Side-chain changes in a minibinder against osmotically inducible protein C

The site on bacterial osmotically inducible protein C posed a problem of mixed chemistry. A binder had to cover an alanine-rich helix and nearby nonpolar side chains while also accommodating carboxylates, arginines and exposed backbone, all of which are costly to remove from water without a polar partner.

The target sequence was: MADTTQSMDLINGIDIAALAGVAEAVAADPAEGKVGFRVTTDWCGATASETRIEGFELAGKHVPRNFTVRVDEPTELLGGDSAPNPQEYLMTALNACIMVGYIAGASMRGIRLDSVEIETTGELDLRGFLGLDPQVPAGYEVLRYTVRIKGDGTPEQFREIHENVLATSPNYFNVTRPVPVEATLEIAG

The 66-residue starting binder was: MSYSPAELLHQARRLIEIMEGSEPEVKKFLAPYAFQLLRNVRGKERTAEEERRLEELERALEEARR

Modelled complex:
Amino acid sequence: MADTTQSMDLINGIDIAALAGVAEAVAADPAEGKVGFRVTTDWCGATASETRIEGFELAGKHVPRNFTVRVDEPTELLGGDSAPNPQEYLMTALNACIMVGYIAGASMRGIRLDSVEIETTGELDLRGFLGLDPQVPAGYEVLRYTVRIKGDGTPEQFREIHENVLATSPNYFNVTRPVPVEATLEIAG
Amino acid sequence: MSYSPAELLHQARRLIEIMEGSEPEVKKFLAPYAFQLLRNVRGKERTAEEERRLEELERALEEARR
């Protein structure tokens, strides 16, 4: 007999009852939903850097992680071309976050997904980054994304999923709203 | 291609069971998903056993929403 536990418990690889259980736990005690992240980035010479991801906090408990990520610039932007650049990571983080929303939204509705692709674009003007023209922004004036979904949901269901992604995705929030950043400069002696 | 009635009924039952003991906001959060799972079953060919399970779960969902 096939392993029906895997087939019966998962939709698109997601255990939706487990997800519902998290919602129950958080509703009963909001502290169970508190999550915090920390990353540390060190300069590695020239335009290269390396980020250590060593843990996060969930419900007051430390959860260890062991990942590293390298960042560089392309040769054309005077980098070593050894890793994706900061803009590519920004778009990757946005795409990956909203991807989770599409997968969860479809899975909670019992919709089988055949594929999901997200393409994000944006244009920067180096005059802003370089400070050559104060009327030119340092960042994007617009980011555009297209999601391409194939699955057995109706168009209405996929539109509802899309609207929920825009309403609840943390990184969509983070790039569409002015999230304050508190910066501290420490100069070591 | 599509999830079977048995798979969808299994998932709907699991959500309804969570709703039965939960706070009102969890019921409100889960009920639309449970309804959609059961509606998807109604759109598919079903065995007699699956029909009985569907009707049982629709009643259970109605009770769990209260």
């Amino acid at each position: 007999m096939a392993d029906t536990t895997q087939s019966m418990d998962l939709i698109n690889g997601i255990d939706i009852a487990a997800l519902a259980g998290v919602a129950e736990a958080v509703a009963a005690d909001p502290a169970e939903g508190k999550v915090g992240f920390r990353v540390t980035t060190d300069w590695c010479g020239a335009t290269a850097s390396e980020t250590r991801i060593e843990g996060f906090e969930l419900a007051g408990k430390h959860v260890p992680r062991n990942f590293t990520v390298r960042v560089d610039e392309p040769t054309e932007l005077l980098g070593g071309d050894s890793a994706p650049n900061p803009q590519e990571y920004l778009m990757t983080a946005l795409n990956a976050c909203i991807m989770v929303g599409y997968i969860a939204g479809a899975s909670m509705r019992g919709i089988r997904l055949d594929s999901v692709e997200i393409e994000t674009t944006g244009e920067l003007d180096l005059r802003g980054f370089l400070g050559l023209d104060p009327q030119v922004p340092a960042g994007y004036e617009v980011l555009r994304y297209t999601v391409r979904i194939k699955g057995d949901g109706t168009p209405e269901q996929f539109r509802e999923i899309h609207e929920n992604v825009l309403a609840t995705s943390p990184n969509y929030f983070n790039v569409t709203r002015p999230v304050p950043v508190e910066a501290t400069l420490e100069i070591a002696g | 291609m599509s999830y079977s009635p048995a798979e969808l009924l299994h998932q709907a039952r699991r959500l309804i069971e969570i709703m039965e003991g939960s706070e009102p906001e969890v019921k409100k959060f889960l009920a639309p998903y449970a309804f959609q799972l059961l509606r998807n079953v109604r759109g598919k060919e079903r065995t007699a056993e699956e029909e009985r399970r569907l009707e049982e779960l629709e009643r259970a969902l109605e009770e769990a929403r209260r």

All structures and outcomes described here were computed, and none was measured. In the starting model, the binder's N-terminal loop lay against target I11, N12 and R112. Its first helix followed the target from M8 to E24, and its second reached target A20 to A27, M108 and R109. Each trial was made from, and compared with, the best design so far, called the reference.

Trial 1. With L to Y at position 37, the binder was predicted to hold the target about as firmly as before. The leucine, in the second helix, had only grazed target I11, I16, M108, R109 and G110. Tyrosine packed against all of them and hydrogen-bonded to the backbone of target S107 and G110, while binder S2 lost its bond to target D152. The added contacts brought no net benefit, and the change was not kept.

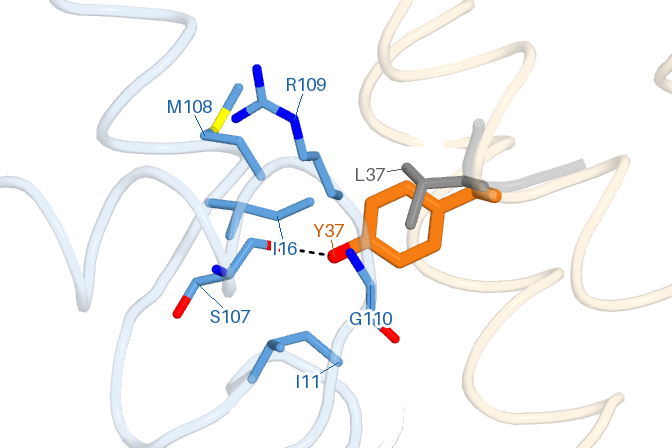
L to Y at position 37, with the old side chain in gray, the new one in orange, and target I11, I16 and S107 to G110 in blue. The close-ups each come from a single predicted structure, whose polar contacts are dashed; only those that persist from model to model count as bonds in the text.

Trial 2. Basically, E to K at position 25 moved predicted binding neither way, and the reference stood. The glutamate, in the second helix, had rested on target A27, whereas lysine found no stable partner. Tolerance of both charge reversal and a lost contact suggested a peripheral position.

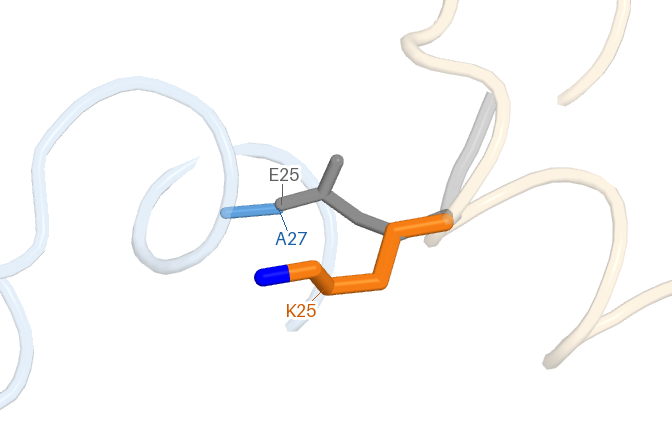
E to K at position 25, with target A27.

Trial 3. In terms of predicted binding, H to L at position 10 and S to D at position 22 made the binder inferior to the reference, and both were dropped. In the first helix, histidine had packed against target M8 and hydrogen-bonded to D9, whereas leucine merely brushed D9. In the loop after that helix, aspartate pressed a like charge against target E24, which serine had scarcely reached. Binder I18 and E25 lost contact with target A17 and A27, respectively, although binder Q36 gained a bond to target E160. The lost histidine bond or the repulsion could each have been responsible.

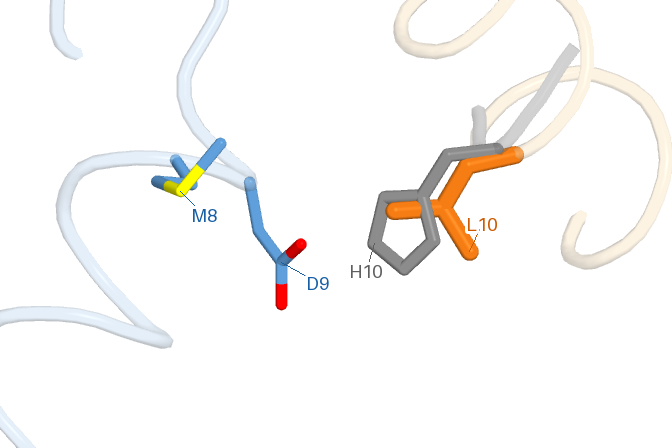
H to L at position 10, with target M8 and D9.

Trial 4. With E to D at position 25 and Y to L at position 33, the binder was predicted to hold the target far less firmly, and the pair was discarded. The original second-helix residues had covered target A27 (glutamate) and M108 and R109 (tyrosine). The variant could not be placed reliably on the target. The earlier tolerance at position 25 cast suspicion on the loss of tyrosine, without isolating it.

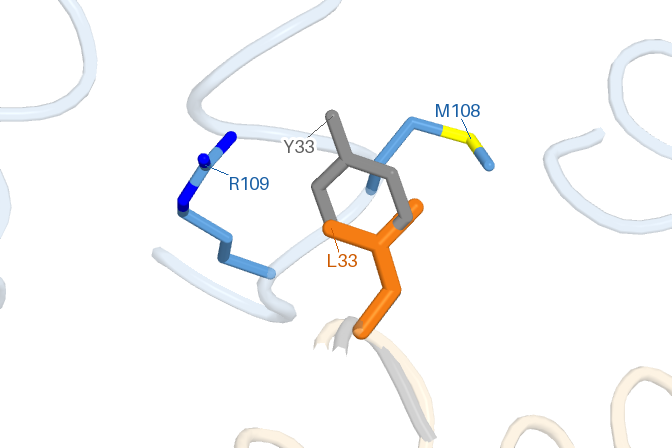
Y to L at position 33, with target M108 and R109.

Trial 5. Together, L to F at position 8 and E to Q at position 23 pushed predicted binding upward, and this variant became the reference. In the first helix, phenylalanine settled onto target G110, which leucine had hardly touched. Glycine leaves its backbone accessible, a plausible seat for a flat ring. In the loop, glutamate had made no lasting contact, while neutral glutamine lightly met target A27 and A28. Neither change could be credited alone.

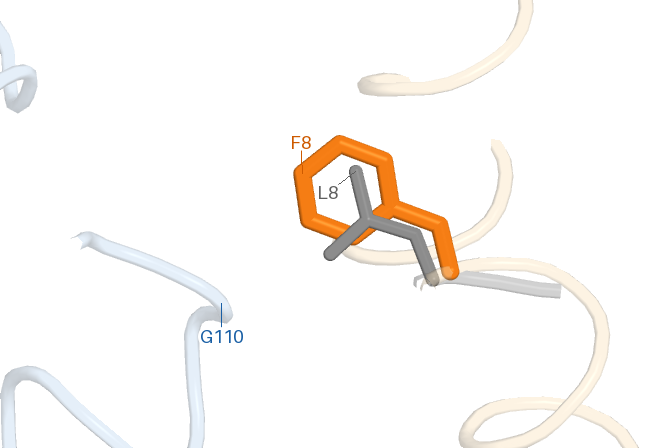
L to F at position 8, with target G110.

Trial 6. In terms of modelled binding, Q to I at position 11 made the binder far inferior to the reference, so glutamine stayed. This first-helix amide had hydrogen-bonded to the backbone of target M8 and D9. Isoleucine preserved the packing against target I11 and I16 but could form no such bond. Binder R14 also lost its packing and backbone bond with target D9, while binder L15 gained contact with target A17. The target backbone here apparently needed a polar partner.

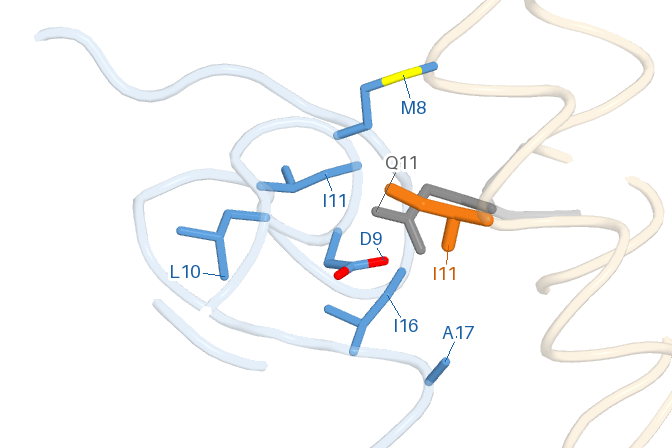
Q to I at position 11, with target M8, D9, I11 and I16.

Trial 7. With M to Y at position 1 and H to E at position 10, the computed hold on the target was far weaker, and neither change was kept. Methionine had bonded through its backbone to target R112, and histidine had engaged target M8 and D9. No dependable arrangement emerged for the variant, so repulsion between the glutamate and target D9 remained a conjecture.

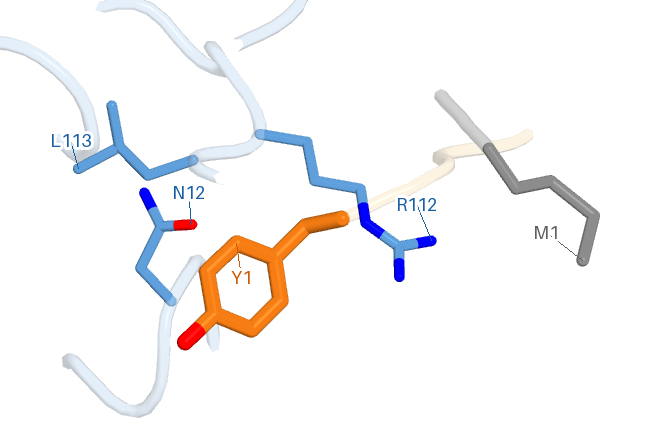
M to Y at position 1, with the variant laid onto the earlier design's pose beside target N12, R112 and L113.

Trial 8. Basically, Y to T at position 3 pushed predicted binding sharply downward and was rejected. From the N-terminal loop, tyrosine had packed against target I11 and R112 and hydrogen-bonded to the backbone of N12. The variant's placement was uncertain, but threonine, despite its hydroxyl, was probably too short to span these partners.

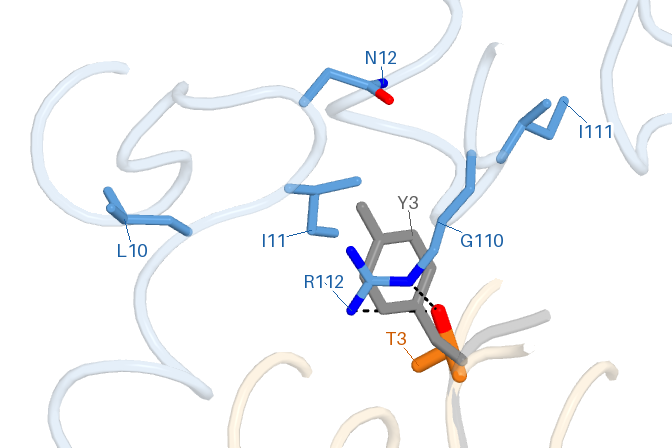
Y to T at position 3, with target I11, N12 and R112.

Trial 9. In terms of predicted binding, H to E at position 10 alone made the binder far inferior to the reference, which was retained. Glutamate kept neither of histidine's contacts with target M8 and D9, and binder R14 lost its bond to the backbone of target D9 and its salt bridge with target D15. An added carboxylate was presumably repelled by this acidic patch. This change could by itself have accounted for trial 7.

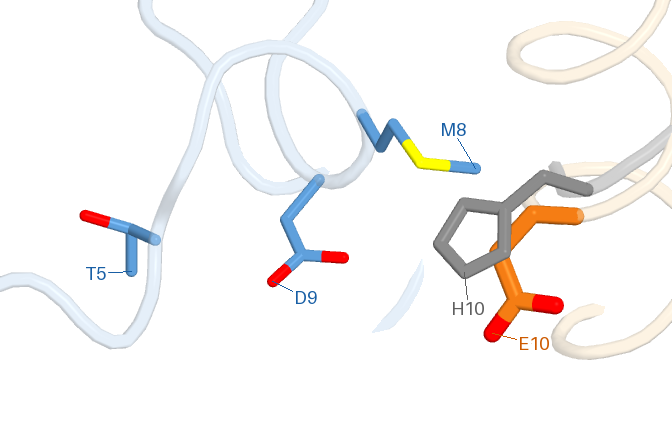
H to E at position 10, with target T5, M8 and D9.

Trial 10. With S to I at position 2, the binder was predicted to hold the target far less firmly, and serine was kept. In the reference, this loop residue lay in marginal contact with target R112 and D152; isoleucine grazed only R112. So small a difference in contacts did not explain so large a loss.

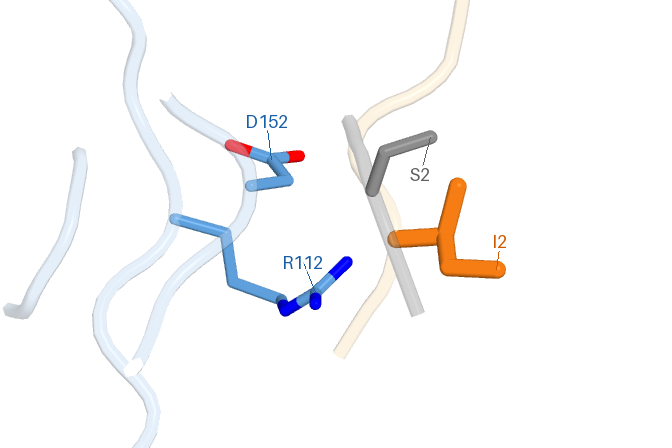
S to I at position 2, with target R112 and D152.

Trial 11. In combination, V to Y at position 26 and Y to I at position 33 drove computed binding steeply downward and were set aside. In the second helix, valine had lain against target E24, and tyrosine against target M108 and R109. No trustworthy complex was obtained. Crowding at position 26 and loss of the ring at position 33 were both possible causes.

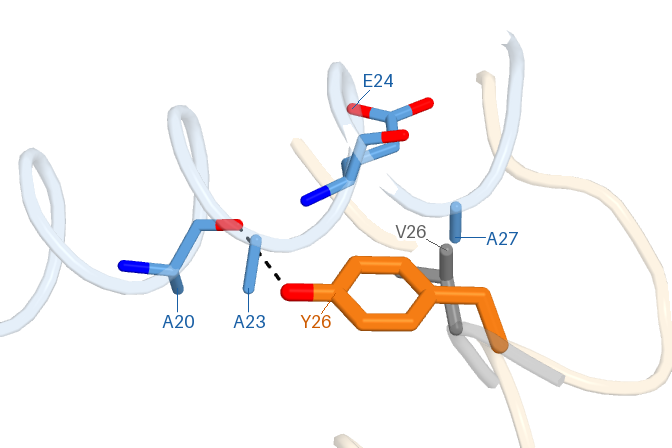
V to Y at position 26, with target A20, A23, E24 and A27.

Trial 12. In terms of expected binding, M to I at position 1 and F to L at position 8 made the binder far inferior to the reference, and neither was adopted. Isoleucine preserved the backbone bond to target R112, and leucine still packed against target G110, so the contacts left the result unexplained. A preference for phenylalanine would agree with trial 5, but position 8 had again not changed alone.

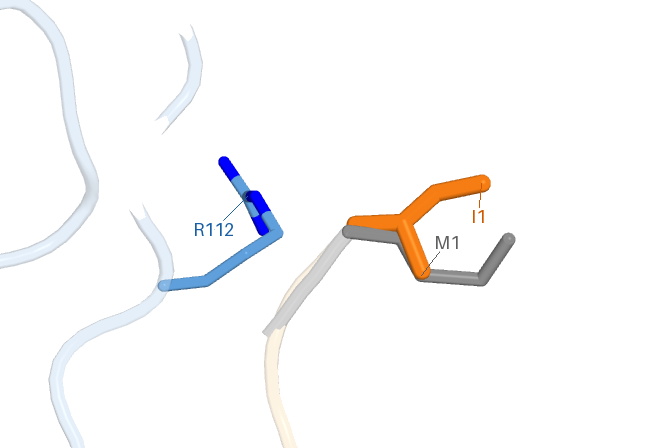
M to I at position 1, with target R112.

Trial 13. With Y to M at position 33, the modelled binder held the target far less firmly, and tyrosine remained. Methionine maintained contact with target M108 but not with R109. A broad aromatic ring can lie along an arginine while also meeting a nonpolar neighbour, which a narrow, flexible chain apparently could not reproduce. The same reasoning fitted the paired trials containing leucine or isoleucine here.

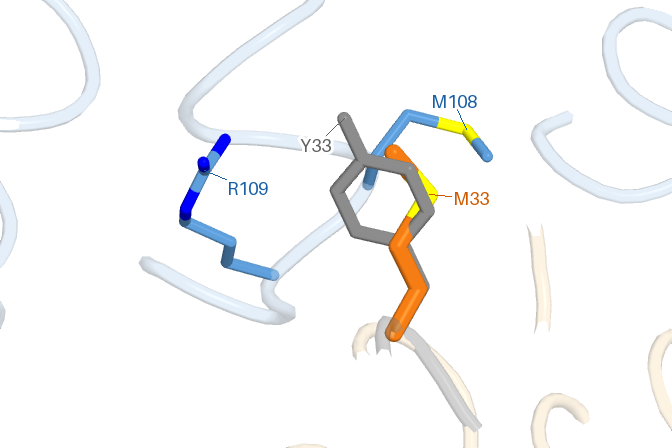
Y to M at position 33, with target M108 and R109.

Trial 14. Basically, R to E at position 14 and Y to R at position 33 pushed predicted binding far downward, and both were rejected. The first-helix arginine had formed salt bridges with target D9 and D15, bonded to the D9 backbone and packed against D9 and A17; the tyrosine had covered target M108 and R109. The variant had no reliable placement. Either change could have introduced repulsion, glutamate with the aspartates or arginine with target R109.

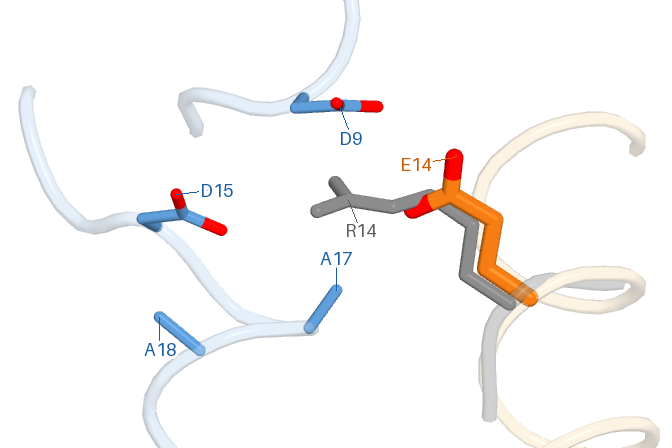
R to E at position 14, with target D9, D15, A17 and A18.

Trial 15. In terms of predicted binding, Q to N at position 11 made the binder superior to the reference, which it replaced. The shorter amide kept the bond to the backbone of target M8 and the packing against I16, but gave up target D9 and I11. Binder L15 gained target A17, and binder R14 lost its bond to the D9 backbone. Both of those shifts had also accompanied isoleucine, so the retained M8 bond more plausibly separated the two variants. The contacts did not clearly explain the advantage over glutamine.

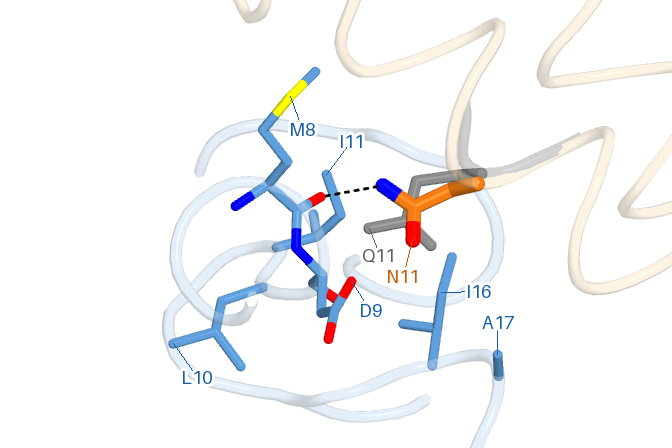
Q to N at position 11, with target M8, D9, I11, I16 and A17.

The best design came from trial 15 and carried L to F at position 8, Q to N at position 11 and E to Q at position 23. Its interface was confidently modelled, and its predicted binding was far better than that of the start.

Its sequence was: MSYSPAEFLHNARRLIEIMEGSQPEVKKFLAPYAFQLLRNVRGKERTAEEERRLEELERALEEARR

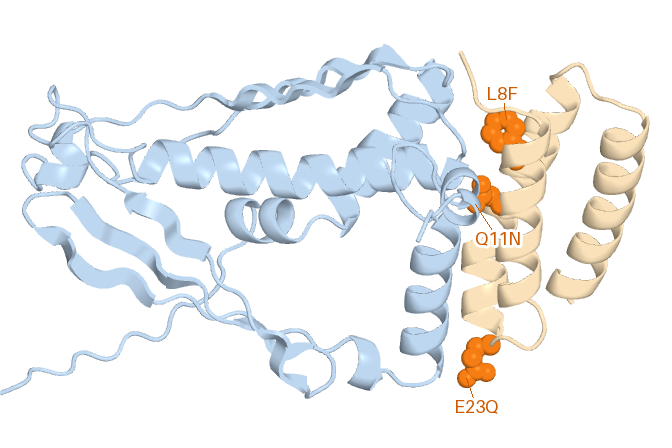
The final complex, with the target in pale blue, the binder in pale orange and the side chains that differ from the start as orange spheres.

The predictions favored a polar centre on the binder's first helix: histidine at position 10 against target M8 and D9, a short amide at position 11 for the M8 backbone and, judging mainly from its contacts, arginine at position 14 for D9 and D15. Around this centre they favored tyrosines at positions 3 and 33, each spanning a target arginine and a nonpolar side chain. Phenylalanine at position 8, over target G110, was favored jointly with glutamine at position 23, and serine was preferred to isoleucine at position 2. They argued against a carboxylate facing the target's aspartates, a nonpolar replacement for the amide at position 11, and the loss of either tyrosine ring. Extra bulk at position 37 and charge reversal at position 25 offered no predicted gain.